Side-chain swaps in a nanobody designed against a RES domain-containing protein

The target was a RES domain-containing protein, possibly represented here by a single domain, and the binder was a 117-residue nanobody.

Target sequence: MRLYRIAPERFLANLSGRGASYHDGARWNDPGHPVLYFGTSASVAMLEMGNYIPDPRLVPKDFRLGIYDVQSSAVEKIGVDELADGWDLFPPPEHTRRLGTAFLSAARNLILLVPSTAAAGIDQVAVVNPLHPDMDNVSLIDIRARIYNPRLFQGIQ

Starting nanobody: QVQLVESGGGLVQSGDSLRLSCTASGRTVRYYTLGWYRQAPGKRRELVADISSDGNTNYADSVKGRFTISRDNTKDTVYLQMNSLKPEDTAVYYCNARDEDGFTSYWGKGTQVTVSS

The predicted pose of the binder on its target:
Amino acid sequence: MRLYRIAPERFLANLSGRGASYHDGARWNDPGHPVLYFGTSASVAMLEMGNYIPDPRLVPKDFRLGIYDVQSSAVEKIGVDELADGWDLFPPPEHTRRLGTAFLSAARNLILLVPSTAAAGIDQVAVVNPLHPDMDNVSLIDIRARIYNPRLFQGIQ
Amino acid sequence: QVQLVESGGGLVQSGDSLRLSCTASGRTVRYYTLGWYRQAPGKRRELVADISSDGNTNYADSVKGRFTISRDNTKDTVYLQMNSLKPEDTAVYYCNARDEDGFTSYWGKGTQVTVSS
């Protein structure tokens, strides 16, 4: 499986999961749980970021697309039909945080695949447990500096 | 949830200095990349400067040498010291806090800086 995230280049090798999401919580975790968030494609990672920084040209120059290889079958899923209304709203609702926290605490699987908020639940985000033993099978395999064609924005200001 | 409040904007003359502050509430900002952005009338928003959780800084070419970004994690505050201001620096200035290993970022409502010739 390939996973994708956008971060400052020097943080792409840091898989501790002890950043802002660990301290503040996020959509799929309560505070106090080590966690990593990835797109299942480069496009998903960009669109998820777009909910908060809608113009990719605003992303700082030291941010890169990290591409990770994952050698594990320890994967589980939550479909959009299993989620209560409002799962994709901001601020993140309590029920998605509790579902993700339960996944992280159980530690039975490495990856929880969840609906992406950016594409009507069609595409997926990967919630990764950095404390799972299969984390040793996750590796950064490529780093890309420019992930969109500048012509994308030529017709708009 | 994190809320960001900018302050320190105003009307100044060319060559003056201003210091912008952005204070976070709700959570500490020490785990975020903090940034200043600006948007002039009729123009797209642009990055001015940012500072990572470990203090690494980046600047737009147009402000390099004149502007300095800094952070005080004990006060959950990021600063922008703006020296040698020019009319071209006139814009609404926005604070941003970006999660360094996730998707989330937060925006302030902005503070107006106007530099008269």

The site on the target combined helical residues (including R10, F11, A20, H23, D24 and Y52), strand residues (Y37, F38, F63 and V125) and loops (I53, P60, D62 and F90). Numbering runs sequentially along each chain, not by an antibody scheme. All structures and binding changes were computed rather than measured. Each trial made two swaps in the current lead, initially the starting nanobody, and was judged against it. Residues belong to the nanobody unless assigned to the target.

1. Model output for S53->N/G102->S indicated impaired binding. Position 53 in CDR2 only grazed target F11 with either side chain. In CDR3, G102 had brushed target I6, whereas serine packed against target Y37. D101 gained a salt bridge to target R5, but Y31 and framework Y37 lost their hydrogen bonds to target H23 and the target L58 backbone. The added contacts apparently did not repay these losses.

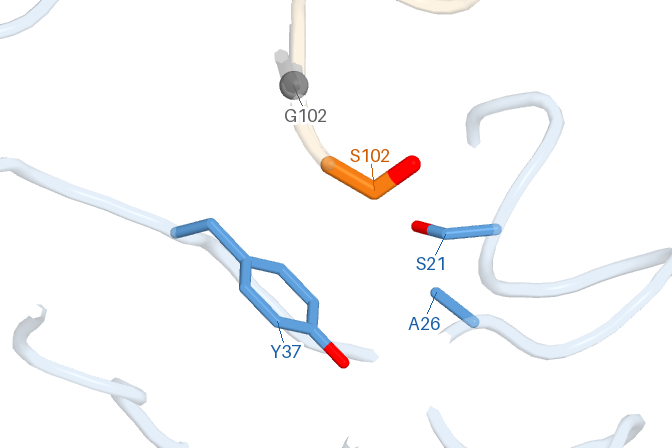
G102->S near target S21, A26 and Y37, with the old side chain in gray, the new in orange and target residues in blue. The close-ups each come from a single predicted structure, whose polar contacts are dashed; the text goes by what most predictions agree on, which may be fewer bonds.

2. The predicted effect of T28->P/F103->L on binding was detrimental. T28 in CDR1 had scarcely reached target D24, and proline made no steady contact. F103 in CDR3 had nestled among target Y37, F38, A45, E48, Y52 and V125. Leucine reached only target R5, Y37 and E48, and the nanobody shifted. A smaller side chain probably filled this largely hydrophobic pocket less well than the ring, although proline may also have disturbed CDR1.

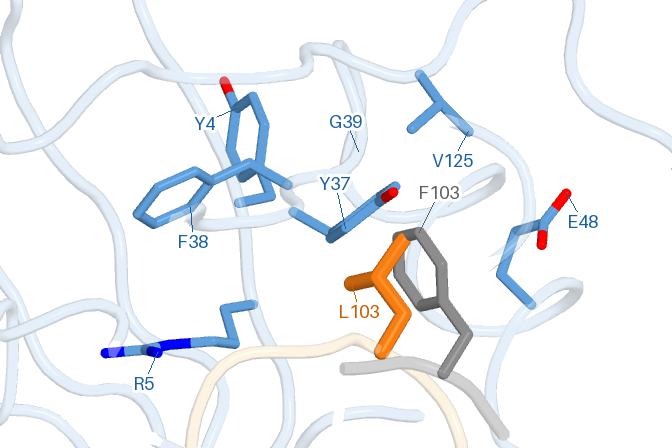
F103->L among target R5, Y37, F38, E48 and V125.

3. In the D50->E/N58->R variant, predicted recognition of the target was far poorer than in the current lead. Both positions lay in CDR2: D50 had rested on target P60, close to the like charge of target D62, and N58 had hydrogen-bonded to that aspartate. Arginine might seem a natural partner for it, but the model found no reliable docking arrangement. Two longer side chains may have crowded this patch.

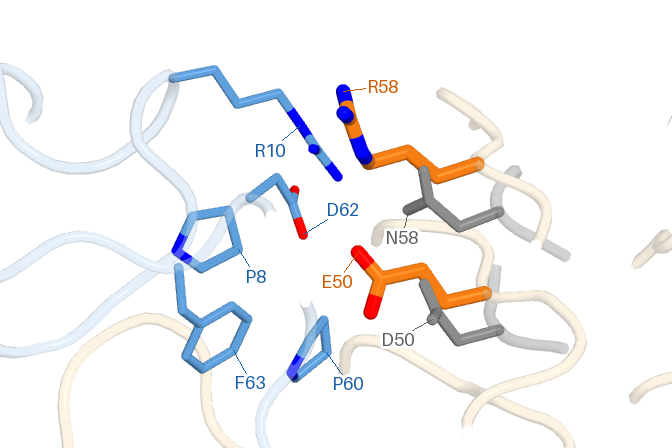
D50->E/N58->R near target R10, P60, D62 and F63.

4. For D50->P/R98->N, the model predicted impaired binding. Proline gave up the contact with target P60. In CDR3, the long side chain of R98 had lain against target I53 and F63, whereas asparagine held no steady contact. The nanobody shifted, and framework Y37 let go of target L58. Arginine's hydrocarbon stem probably served as a packing surface that the short amide could not replace, though proline could also have distorted its own strand.

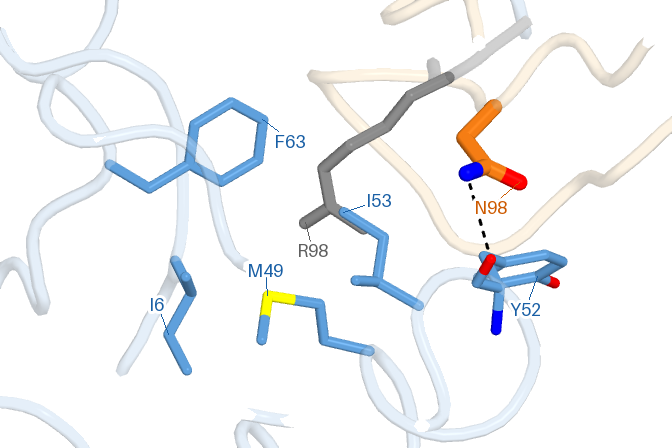
R98->N near target I6, M49, Y52, I53 and F63.

5. The computed effect of D54->E/Y106->K on binding was strongly detrimental. D54 in CDR2 had formed a salt bridge with target R10 and touched target F11, while Y106 in CDR3 had leaned on target F90. The variant could not be placed with confidence. Glutamate kept the charge but lengthened the reach, and lysine replaced a ring with a flexible cation, so either could have been responsible.

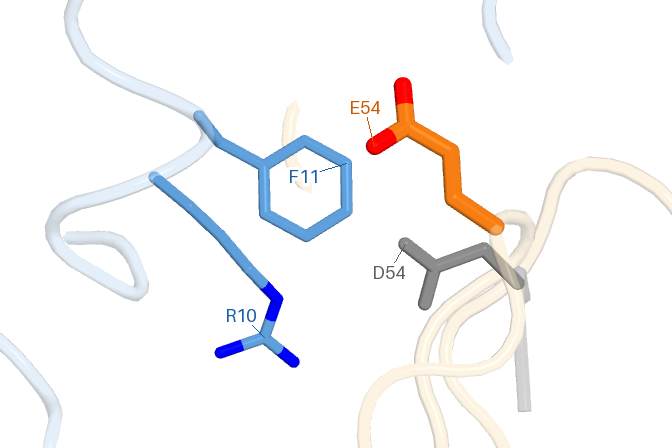
D54->E beside target R10 and F11.

6. With F103->T/Y106->R, modelled recognition was much poorer than in the current lead. No dependable complex emerged after this removal of two CDR3 rings, one from the pocket around target Y37 and F38 and one from target F90. Threonine was probably too small and polar for the pocket, and arginine's charge may have suited the neighboring hydrophobic surface poorly.

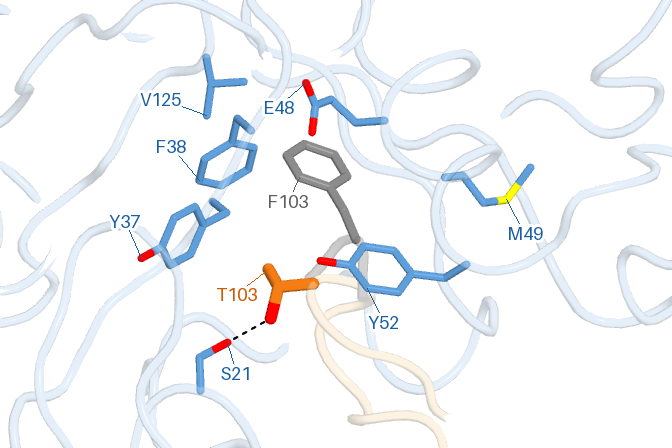
F103->T among target Y37, F38, E48, M49, Y52 and V125.

7. Model output for Y32->R/S105->A indicated improved binding. In CDR1, arginine kept tyrosine's packing on target A20 and replaced a hydrogen bond to target D24 with a salt bridge. In CDR3, alanine gave up serine's hydrogen bond to the target Y52 backbone but stayed against target I53. D101 also gained contacts with target G19 and A20. Charge pairing and a small nonpolar group beside isoleucine were both plausible benefits. The two swaps were carried forward in the current lead.

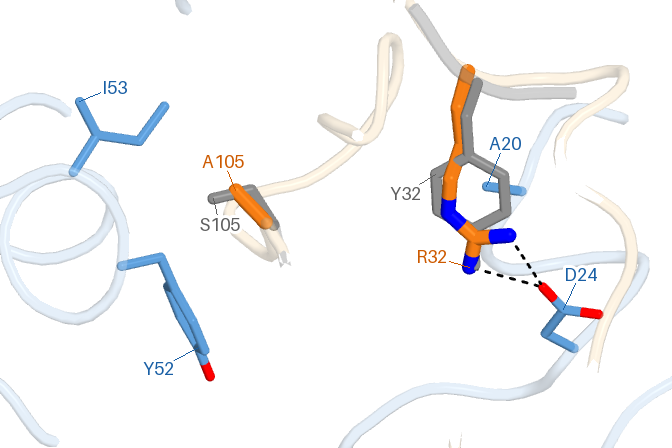
Y32->R/S105->A with target A20, D24, Y52 and I53.

8. The effect of Y31->K/F103->I on binding was predicted to be severely detrimental. Y31 in CDR1 had covered target G19, A20 and H23 and hydrogen-bonded to the histidine, while F103 had occupied its pocket. No convincing binding mode remained. Isoleucine preserved hydrophobicity but not a flat ring, and lysine offered little of tyrosine's broad surface, so two anchors may have weakened together.

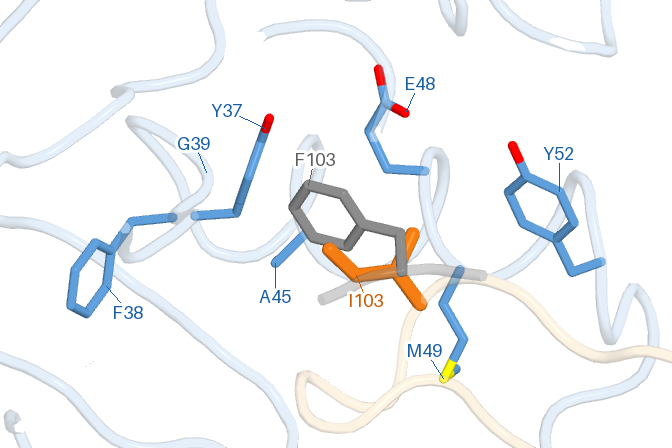
F103->I near target Y37, F38, A45, E48 and Y52, with the variant laid onto the earlier design's pose.

9. In the T104->Y/Y106->L variant, predicted recognition was about equal to that of the current lead. At CDR3 position 104, tyrosine touched target Y52 and F90, just as threonine had. Leucine at 106 lost the contact with target F90. Either that contact was dispensable or the new ring at 104 compensated for it. Neither swap was kept.

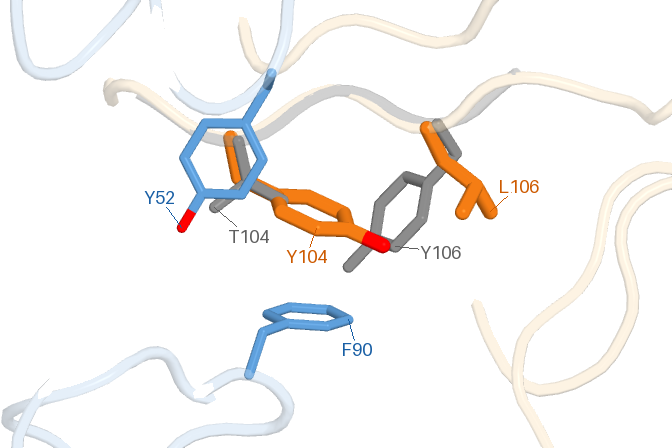
T104->Y/Y106->L beside target Y52 and F90.

10. For D101->S/F103->S, the model predicted greatly impaired binding. D101 in CDR3 had hydrogen-bonded to the backbone of target G19 and A20, and F103 had supplied extensive nonpolar packing. The variant had no trustworthy placement on the target. Serine would be expected to leave the pocket mostly empty, although shortening D101 may have added to the cost.

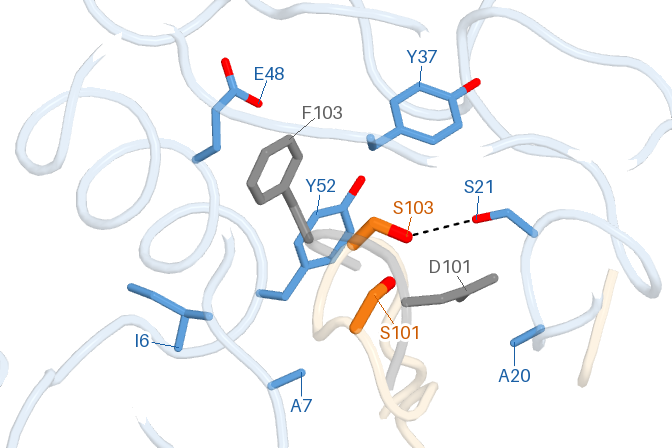
D101->S/F103->S near target A20, S21, Y37, E48 and Y52.

11. The modelled effect of D50->P/N58->I on binding was strongly detrimental. The swaps removed the aspartate resting on target P60 and the amide bonded to target D62, and the model could not settle on a complex. Isoleucine's side chain cannot hydrogen-bond, and proline fits poorly in most strands. Relieving the like-charge pairing of D50 with target D62 was evidently not enough.

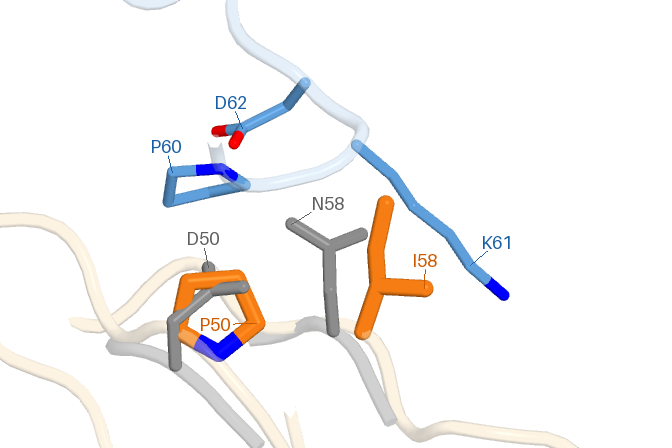
D50->P/N58->I near target P60, K61 and D62, with the variant laid onto the earlier design's pose.

12. With D54->G/D99->S, predicted recognition fell far below that of the current lead. Glycine removed the side chain that paired with target R10, and serine shortened a CDR3 residue that had rested on target A20. The docking became uncertain. Together with trial 5, this suggested a need for aspartate's charge and length at 54, though neither trial changed that position alone.

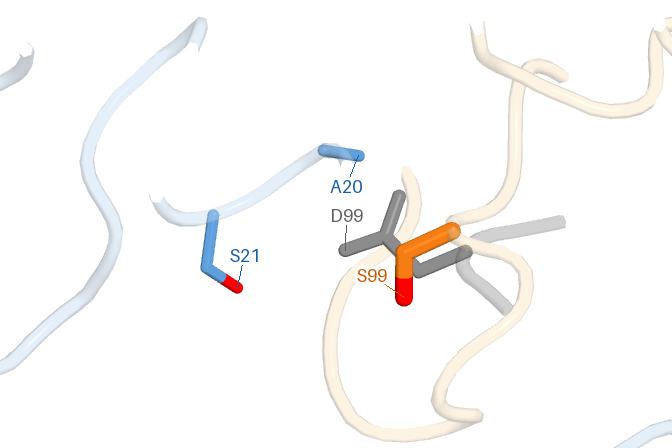
D99->S beside target A20 and S21.

13. Model output for S52->G/N56->L pointed to improved binding. In CDR2, S52 had hydrogen-bonded to target R10, which glycine only brushed. Leucine at 56 packed against the same arginine, as asparagine had. The contacts did not readily explain the gain, but leucine may have matched the arginine's hydrocarbon stem better while glycine made room. Both swaps joined the current lead.

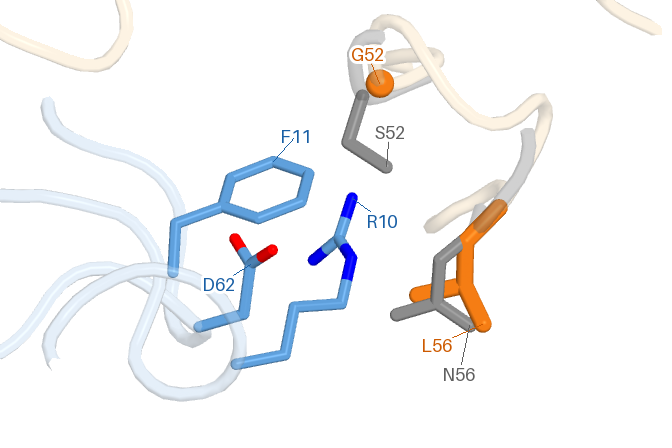
S52->G/N56->L near target R10, F11 and D62.

14. The predicted effect of Y31->E/L56->P on binding was severely detrimental. Glutamate retained none of tyrosine's contacts with target G19, A20 and H23, and proline lost leucine's hold on target R10. Framework L47 and CDR2 D50 also parted from target P60. An acid near target D24 may have been repelled, while proline may have reshaped CDR2.

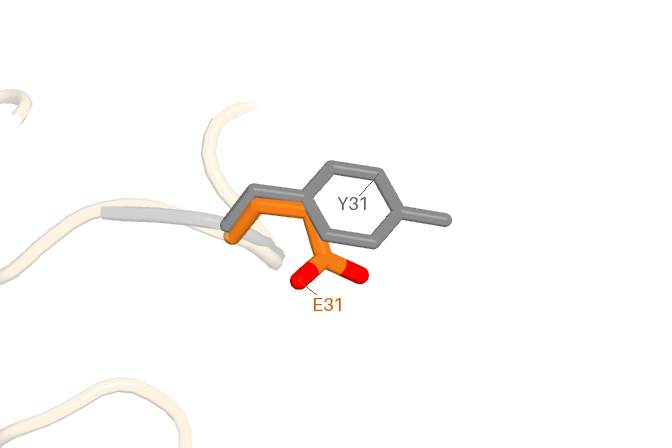
Y31->E, with the old binder laid onto the new pose and no target residue close enough to be drawn.

15. In the R32->Y/A105->S variant, computed recognition was far poorer than in the current lead. These swaps reversed trial 7. The salt bridge to target D24 became a hydrogen bond again, and position 105 moved its packing from target I53 to Y52. D50 and CDR3 E100 lost contact with target P60 and P8, respectively. The result supported the R32/A105 pair without separating its members.

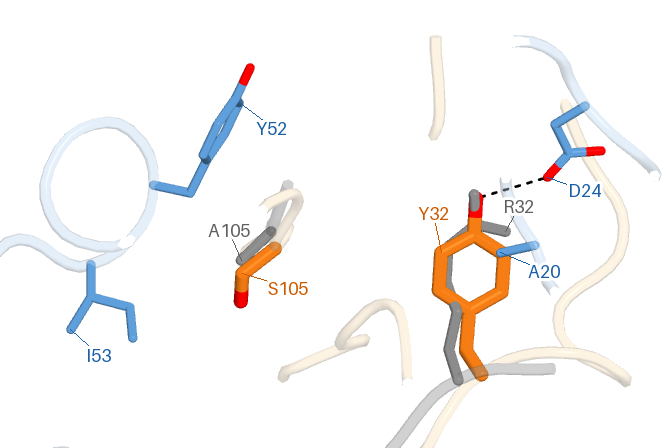
R32->Y/A105->S with target A20, D24, Y52 and I53.

16. For R32->Y/G52->A, the model predicted greatly impaired binding. Tyrosine again traded the salt bridge to target D24 for a hydrogen bond, and E100 again left target P8. Alanine, like glycine, hardly touched target R10. Because A105 was retained this time, the shared loss of R32 was the likeliest cause, although the added methyl at 52 could not be excluded.

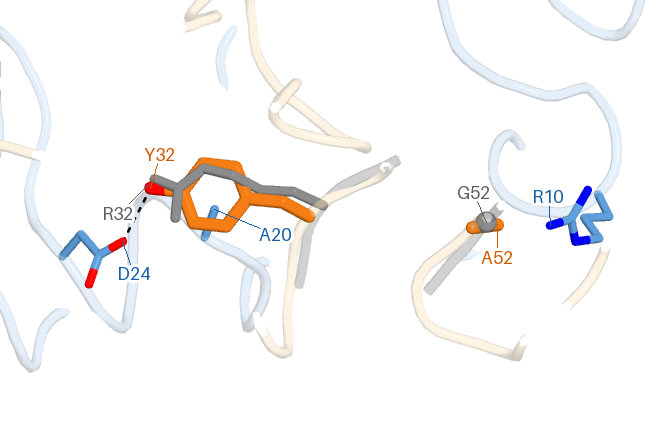
R32->Y/G52->A near target R10, A20 and D24.

17. The effect of R27->N/N58->D on binding was predicted to be favorable. In CDR1, asparagine still packed on target D24 but lacked arginine's hydrogen bond to its backbone. N58 by now only grazed target D62, and aspartate instead lay lightly against target K61. R98 gained a hydrogen bond to the target I6 backbone. That bond, or a weak attraction to the lysine, may have helped. Both swaps were carried into the current lead.

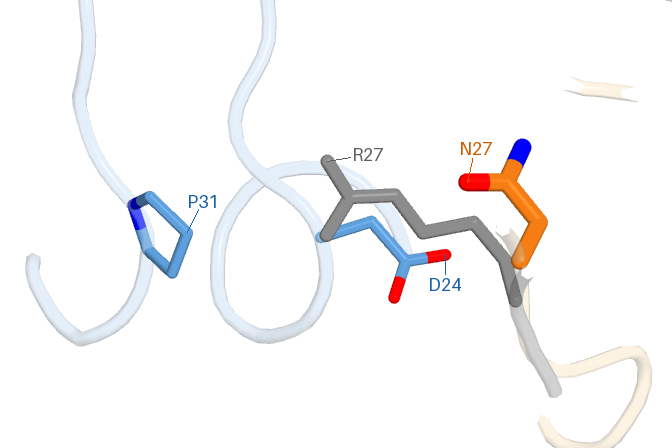
R27->N near target D24 and P31.

18. With L56->V/D99->P, predicted recognition was much poorer than in the current lead. Valine still packed on target R10, but proline abandoned target A20 and barely reached target F63. R98 lost its bond to the target I6 backbone and its packing on target M49, while CDR1 T33 left target F63. Proline may have bent CDR3 and displaced its neighbor, though the shorter valine could have contributed.

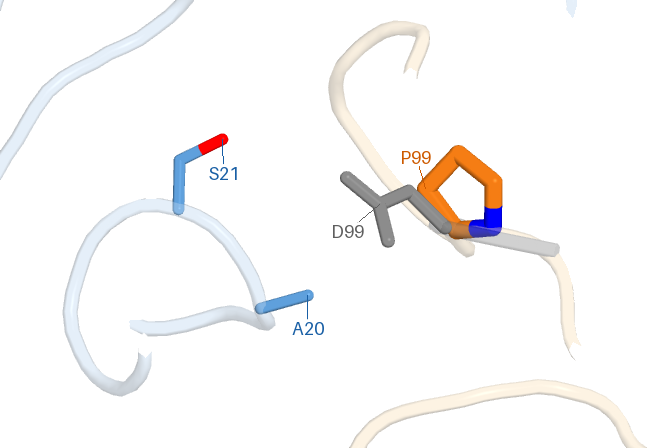
D99->P beside target A20 and S21.

The best design came from trial 17 and carried R27->N/Y32->R/S52->G/N56->L/N58->D/S105->A. Its interface was modelled with confidence, and its predicted binding was far better than that of the starting nanobody.

Final nanobody: QVQLVESGGGLVQSGDSLRLSCTASGNTVRYRTLGWYRQAPGKRRELVADIGSDGLTDYADSVKGRFTISRDNTKDTVYLQMNSLKPEDTAVYYCNARDEDGFTAYWGKGTQVTVSS

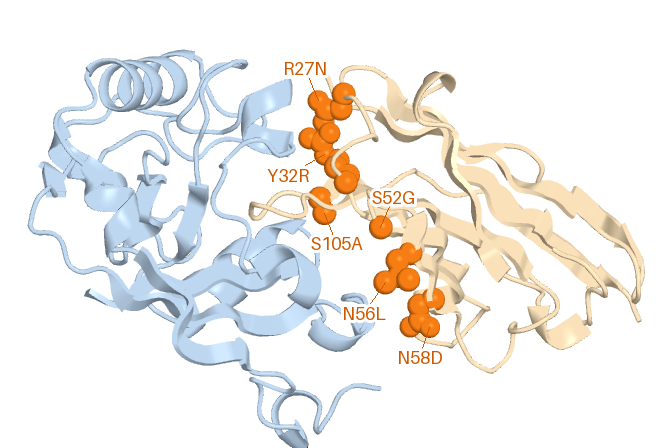
The final complex, with the target in pale blue, the nanobody in pale orange and side chains differing from the start as orange spheres.

For this target, the predictions favor phenylalanine at 103 in the pocket around target Y37, F38 and V125, with the long R98 against target M49, I53 and F63 and a small A105 beside target I53. In CDR1, they favor tyrosine at 31 against target H23 and a positive charge at 32 facing target D24. Around target R10, they favor aspartate at 54, leucine at 56 and glycine at 52. D50 and the framework covered target P60 and L58, with a short polar or acidic residue preferred at 58. Positions 104 and 106 appeared more tolerant when one of them was aromatic.

Since swaps came in pairs, these individual preferences are inferences. The predictions argue against smaller, nonaromatic residues at 103, charged replacements for Y31, tyrosine at 32, basic residues at 106, and changes to D50, D54 or D99. Every variant that introduced a proline was also predicted to bind less well.